A helical minibinder against an archaeal MazG domain

Target sequence: MNDEDIERIAELVAEKLYQKAQRNIDDNSFKIPKEDQEQMLLAELARLMTLLSSYLEREEYDKCAILQNKIKIIENKINKL

Starting binder sequence: LLRAIVRAILRIMRNNPNAPLEMYMIFYMILSLIASLVPDDDEEGIEEVAEAREEVLERAIEVGIEEDLDEEERRRRRRRRRSQ

Computed backbone of the complex, before any changes:
Amino acid sequence: MNDEDIERIAELVAEKLYQKAQRNIDDNSFKIPKEDQEQMLLAELARLMTLLSSYLEREEYDKCAILQNKIKIIENKINKL
Amino acid sequence: LLRAIVRAILRIMRNNPNAPLEMYMIFYMILSLIASLVPDDDEEGIEEVAEAREEVLERAIEVGIEEDLDEEERRRRRRRRRSQ
Repeated sequence: MNDEDIERIAELVAEKLYQKAQRNIDDNSFKIPKEDQEQMLLAELARLMTLLSSYLEREEYDKCAILQNKIKIIENKINKL
Repeated sequence: LLRAIVRAILRIMRNNPNAPLEMYMIFYMILSLIASLVPDDDEEGIEEVAEAREEVLERAIEVGIEEDLDEEERRRRRRRRRSQ
């Protein structure tokens, strides 16, 4: 199986997954557990805090302000779970 | 094959920027499943899937943040009307 065949199969799989996900959303049959939502939000929070530390070290304070707002919003979402 | 599927998923998600929050959350879970299937000795595959998960998660949070900000703005406008 060559690279072109692999890419064609991958595209077909991704398209089918997207169509199936859209159908589940339209039917209101998919529900994401709160534990999974919390895990997703905690992972992004950790990433943003690492990025914030990098921007602080490079003295990019305008970007730090943007990240601090995003971090605050994510913390609020986690608390409302 | 798994890495090709990950790349195809990213292309589809990028081509559908108006997708609902639930779509991004579903695909984050799909990428997490794919990550569990990547062989432990395939360091490039592990990194590629991790980067894809981060991109999808960032988009999901951006969409959710935009919805929260729009709702908060509507609340502030209602409070100003009441105080007049």

The target was the putative catalytic core domain of a MazG NTP pyrophosphohydrolase from a Candidatus Bathyarchaeota archaeon. The site included a helical stretch from I6 to I25, loop residues F30 and I32, and further helical surface around M40, E44, I74 and K77. The 84-residue binder met it mainly with its first three helices. All structures and binding outcomes here were predicted by computer, and none was measured. Each variant was made from the parent sequence, the best design up to that point, and compared with it.

In L21F/G64L, the binder's L21, in helix 2, had no lasting contact with the target, while G64, in helix 3, grazed target K77. The variant was predicted to improve binding and became the parent sequence. F21 lightly touched target Q37 and L64 lay against K77, although binder E54 lost target R47. Leucine can cover the hydrocarbon stem of a lysine and suits a helix better than glycine, but the two mutations were not tested separately.

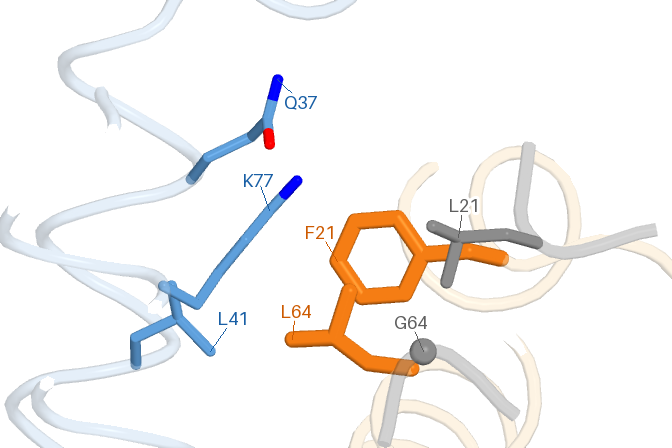
G64L and L21F near target Q37, L41 and K77, with old side chains in gray, new ones in orange and target residues in blue. The close-ups each come from a single predicted structure, whose polar contacts are dashed; a bond that most other predictions lack is treated as absent in the text.

F21L/V63A/L64A changed those two positions, which touched target Q37 and K77, along with V63, which made no contact. Binding was predicted to be impaired. A64 still met K77, L21 brushed it, and binder E54 regained target R47. Alanine probably covered the lysine less well, though the other mutations may have contributed.

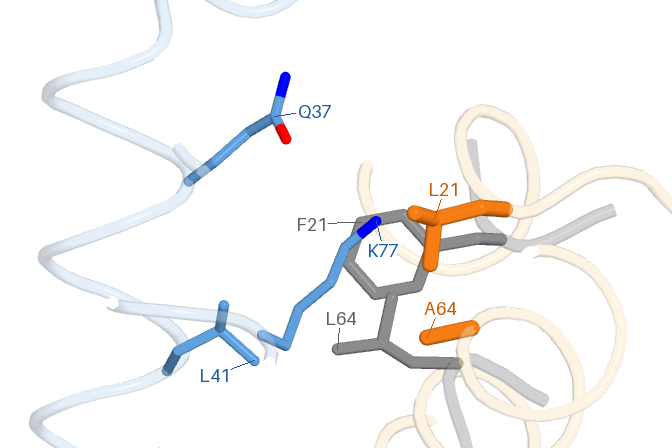
L64A and F21L beside target Q37, L41 and K77.

L1P/F21L/E22D altered the binder's N-terminal residue, which skimmed target I6, I9 and A10, together with F21, near target Q37, and E22, against target I25. Predicted binding was essentially unchanged. P1 grazed only I6, L21 made no contact and D22 kept I25. Binder M29 gained target D36, while R11 lost its salt bridge to target E7. Since F21L was tolerated here, position 64 seemed the likelier source of the earlier differences.

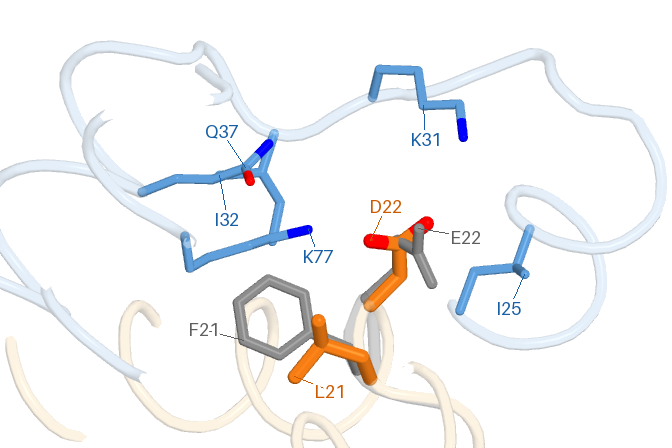
E22D and F21L with target I25, K31, I32, Q37 and K77.

L1I/I12T/I61T replaced the loosely touching L1 and two isoleucines: I12 in helix 1, against target A14, E15 and Y18, and I61 in helix 3, against target E44 and I74. This made little difference to predicted binding, and the parent sequence stayed. T12 retained only Y18, T61 kept both partners, and I1 settled against target I6. Threonine, branched like isoleucine, may have preserved enough of the shape.

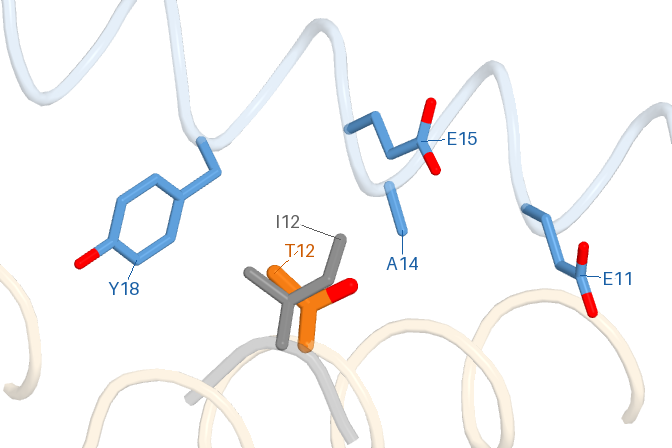
I12T facing target E11, A14, E15 and Y18.

M25L/M29Y involved two methionines of helix 2. M25 rested on target I32, Q37 and M40, and M29 just reached target D36. The variant was predicted to bind about as well as its parent. Both new residues kept the same partners, suggesting that leucine could supply the nonpolar surface at position 25.

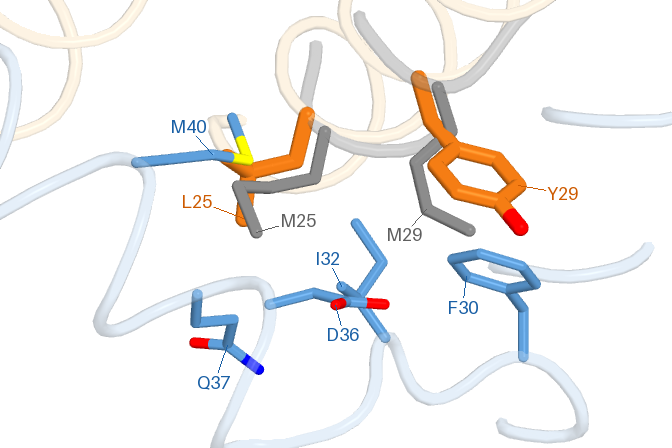
M25L and M29Y among target F30, I32, D36, Q37 and M40.

M25P changed the same residue against target I32, Q37 and M40, this time alone. It was predicted to impair binding, and no reliable bound arrangement emerged. Proline lacks the amide hydrogen needed for helical hydrogen bonding, so it probably distorted helix 2 where leucine had not.

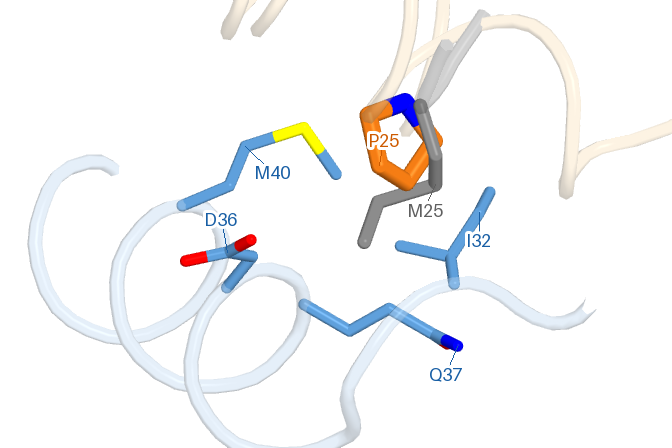
M25P with target I32, D36, Q37 and M40.

L57Y replaced a helix 3 leucine that lay against target M40 and E44. The mutation was predicted to improve binding and was carried forward. Y57 contacted only M40, but its surroundings shifted. Binder F21 gained target I32 and M40, and M29 gained F30, whereas binder M25, Y28 and I61 lost target Q37, M40 and I74, respectively. Aromatic rings pair well with methionine, and the benefit may have come from both this pairing and the repacking.

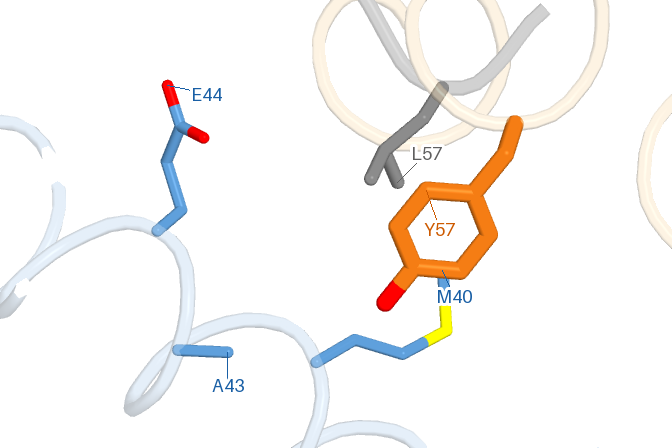
L57Y next to target M40, A43 and E44.

L33A shortened a helix 2 residue that had no regular partner on the target. Predicted binding held level, and the mutation was not kept. A33 also made no contact, and alanine probably maintained the helix.

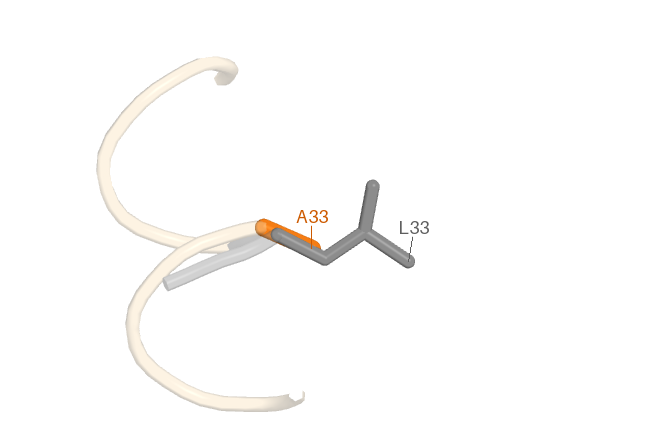
L33A, with no target residue close enough to draw.

M13L/M29Q/S83N changed M13, against target Y18, M29, against target F30, and S83, which touched nothing on the target in helix 4. The prediction showed no appreciable change in binding. L13 only brushed Y18, Q29 kept F30, and N83 remained free. Position 29 apparently did not require a hydrophobic side chain.

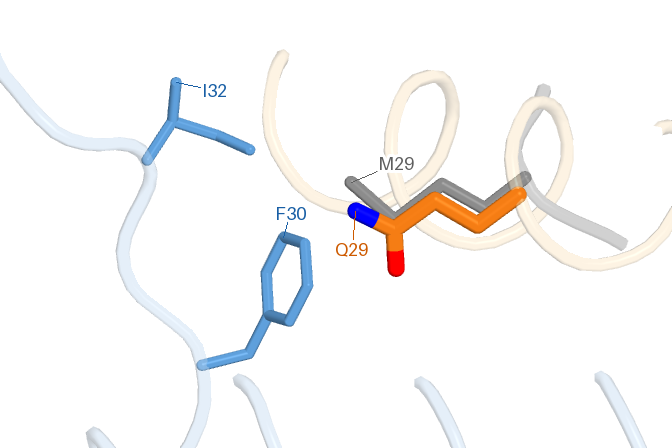
M29Q beside target F30 and I32.

D40E lengthened an acidic binder loop residue that lay clear of the target. It was predicted to be neutral for binding. E40 kept the charge and likewise found no partner, so the parent sequence stood.

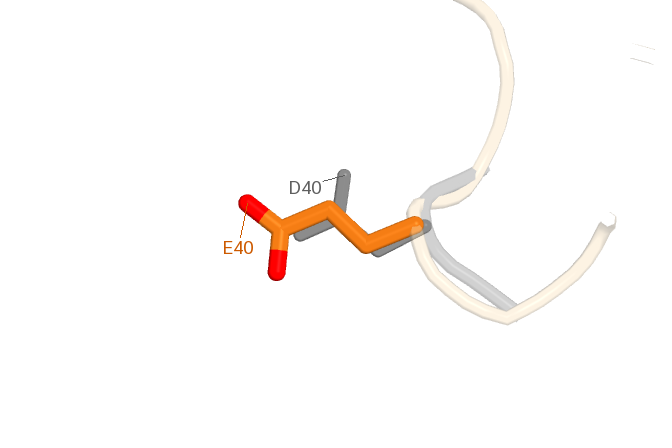
D40E, with no target residue within drawing range.

In I65L/D70T/R80L, only I65 of helix 3 had a target partner, I74; D70 lay in a loop and R80 in helix 4. Improved binding was predicted, and all three mutations entered the parent sequence. L65 reached target I73, I74 and K77, while binder L69 lost I73. Leucine's different branching may have fitted this largely nonpolar patch better. T70 and L80 made no contacts, but indirect effects could not be excluded.

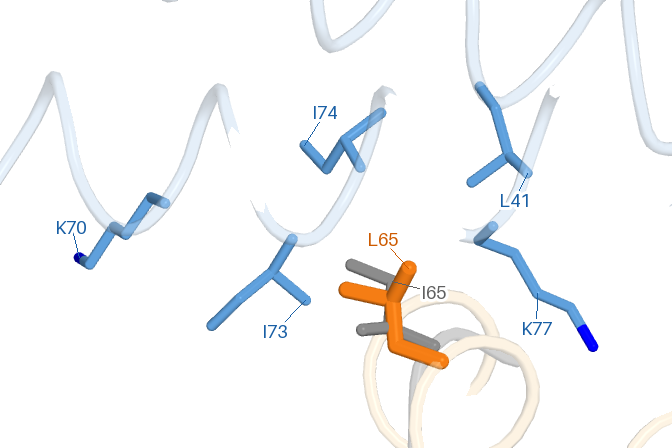
I65L among target L41, K70, I73, I74 and K77.

P20W/I30M/L64A altered P20, in the loop before helix 2 and against target I25, and I30, against target L17. It also removed L64, which by then touched target Q37, L41 and K77, with a backbone hydrogen bond to K77. The variant was predicted to impair binding severely, and its placement on the target was uncertain. L64A had appeared in an earlier setback, but exchanging a rigid proline for bulky tryptophan, or changing the shape against L17, could also have been responsible.

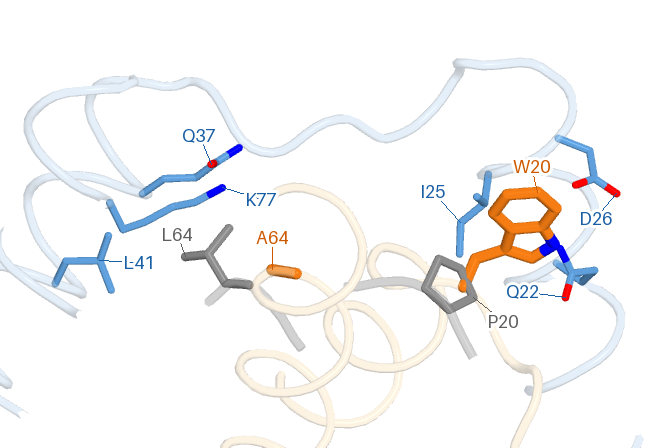
L64A and P20W, laid onto the earlier design's pose, with target Q22, I25, D26, Q37, L41 and K77.

Y57W/L64Q changed the tyrosine against target M40 and the leucine against target Q37, L41 and K77. A large impairment of binding was predicted. W57 moved to target L41 and E44, hydrogen bonding to E44, and Q64 retained only K77, also with a hydrogen bond. Binder F21 exchanged target I32, Q37 and M40 for K77, and Y28 regained M40. The polar bonds apparently did not make up for the disturbed packing, though neither mutation could be blamed alone.

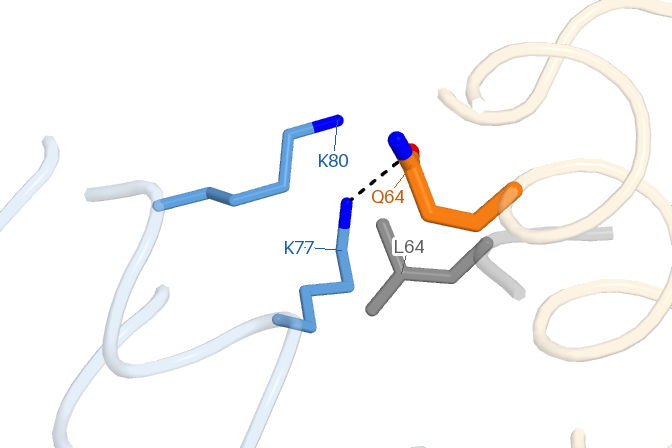
L64Q near target K77 and K80, with the old binder laid onto the new pose.

N18D/A35M/E58D changed a loop residue and one each in helices 2 and 3, none in steady touch with the target. Binding was predicted to remain much the same, and the parent sequence was retained. The replacements made no contacts either.

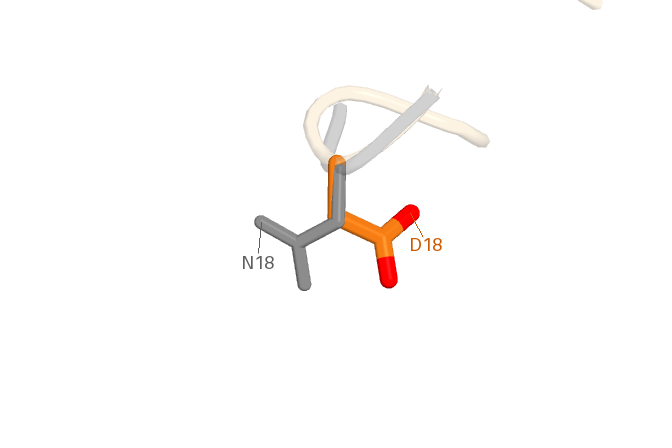
N18D, with no target residue near enough to show.

Y57T exchanged the ring against target M40 for a small polar side chain. This was predicted to impair binding. T57 touched target M40 and E44, as leucine had. Binder F21 left target I32 and Q37 for K77, E22 traded target F30 for I32, and M25 regained Q37. Of the four residues tried at position 57, only tyrosine was seen with F21 against I32, suggesting that its particular size helped organize the neighboring packing.

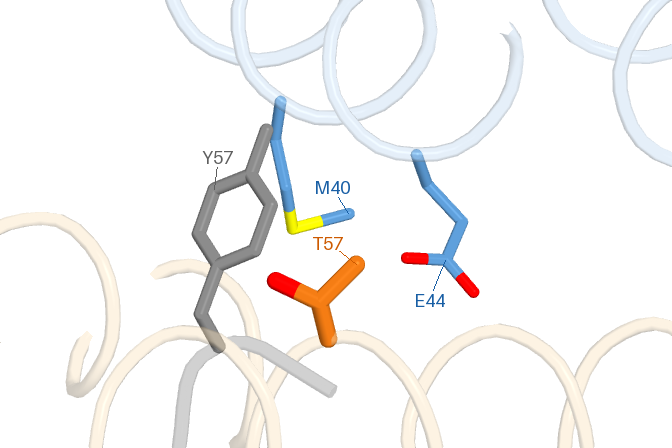
Y57T beside target M40 and E44.

F27L replaced a helix 2 phenylalanine that lay against target L17 and Y18. Here the prediction was for impaired binding. L27 kept Y18 but lost L17, and binder M13 lost Y18, although I9 gained target A14. The smaller leucine probably could not span both target residues as the ring did.

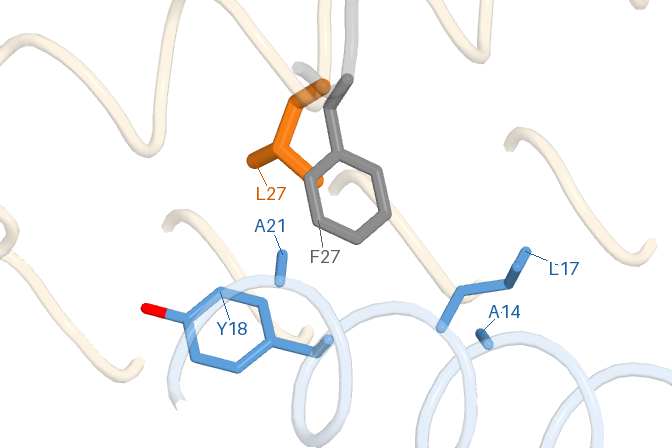
F27L facing target A14, L17, Y18 and A21.

E22W/F27W/M29W put tryptophan at three helix 2 positions: E22 had touched target I25 and F30, F27 had touched L17 and Y18, and M29 had touched F30. The variant was predicted to impair binding greatly, and no dependable complex was obtained. Three large rings may have overcrowded this face, but their individual effects were unresolved.

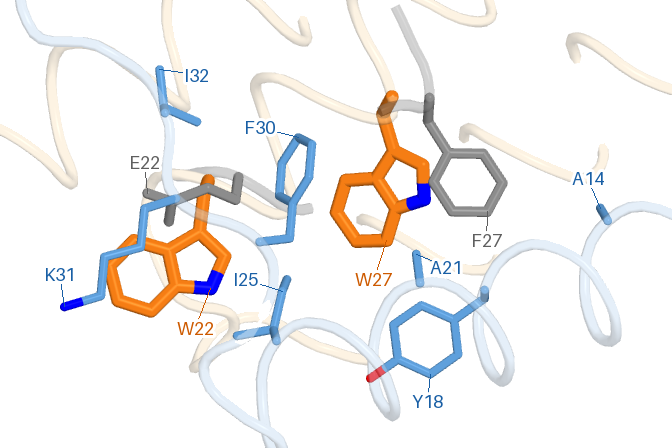
E22W and F27W with target A14, Y18, A21, I25, F30, K31 and I32.

D68V changed an aspartate in the loop after helix 3 that rested against target K77 and formed a salt bridge with it. The substitution was predicted to impair binding. V68 still touched K77, and binder I61 gained target M40, but the salt bridge was gone. Nonpolar contact apparently could not replace charge pairing here.

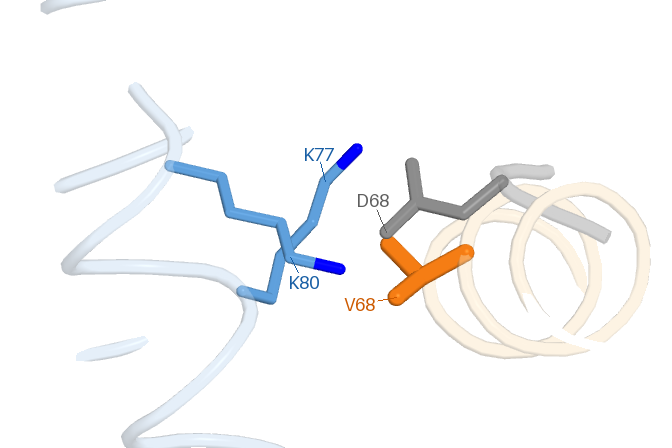
D68V near target K77 and K80.

M13L/A35M/V63A combined a change at M13, against target Y18, with two at positions that had no contact. It was predicted to improve binding and became the parent sequence. L13 lay against Y18, while M35 and A63 stayed off the target. Each mutation had appeared before in a variant that brought no gain, and the contacts did not explain this result.

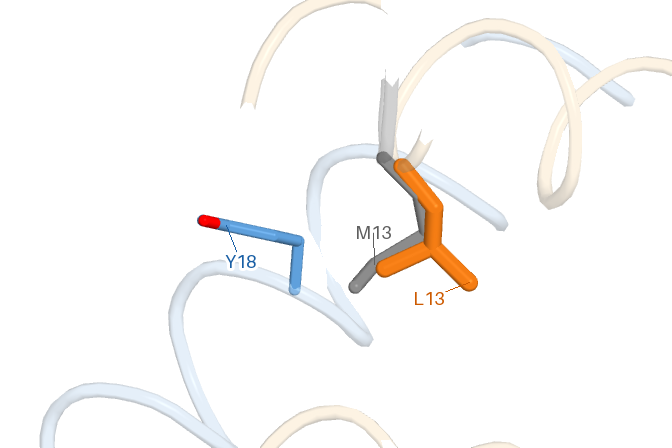
M13L against target Y18.

That design was the best overall and was predicted to bind far better than the starting one, with a confidently modelled interface. It carried M13L/L21F/A35M/L57Y/V63A/G64L/I65L/D70T/R80L.

Final binder sequence: LLRAIVRAILRILRNNPNAPFEMYMIFYMILSLIMSLVPDDDEEGIEEVAEAREEVYERAIEALLEEDLTEEERRRRRRLRRSQ

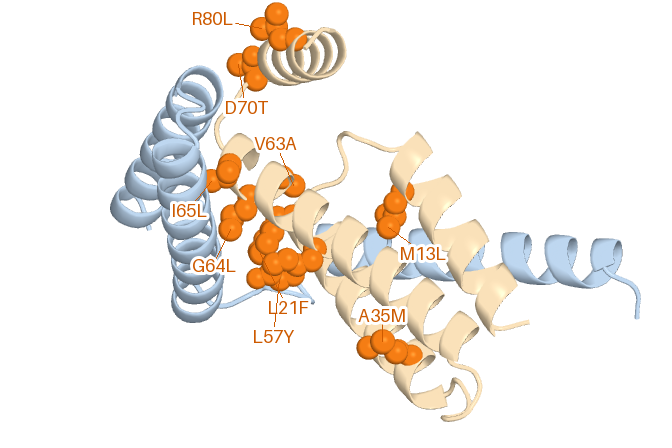
The whole final complex, with the target in pale blue, the binder in pale orange and side chains that differ from the start as orange spheres.

The predictions favored a broad nonpolar face with acidic residues at its edge. Binder helix 2 carried much of it, with phenylalanine at 27 spanning target L17 and Y18, M23 and I26 covering target A21 and I25, and methionine or leucine at 25 against target I32 and M40. In helix 3, tyrosine at 57 was preferred against target M40, with binder F21 alongside. Leucines at 64 and 65 suited the surface around target L41, I73, I74 and K77, though both were tested only with other mutations. Target K77 favored an acidic partner at binder position 68 and also paired with binder E67. Binder R7 and R11 formed salt bridges with target E7 and E11, but their importance was not tested directly.

The predictions disfavored proline at position 25, smaller residues at 27 or 57, and loss of the charge at 68. Variants that introduced tryptophan at the interface or replaced L64 also fared poorly, always with several mutations at once. Binder positions 1, 12, 29 and 61 appeared more forgiving, and variants confined to residues away from the target left predicted binding about the same.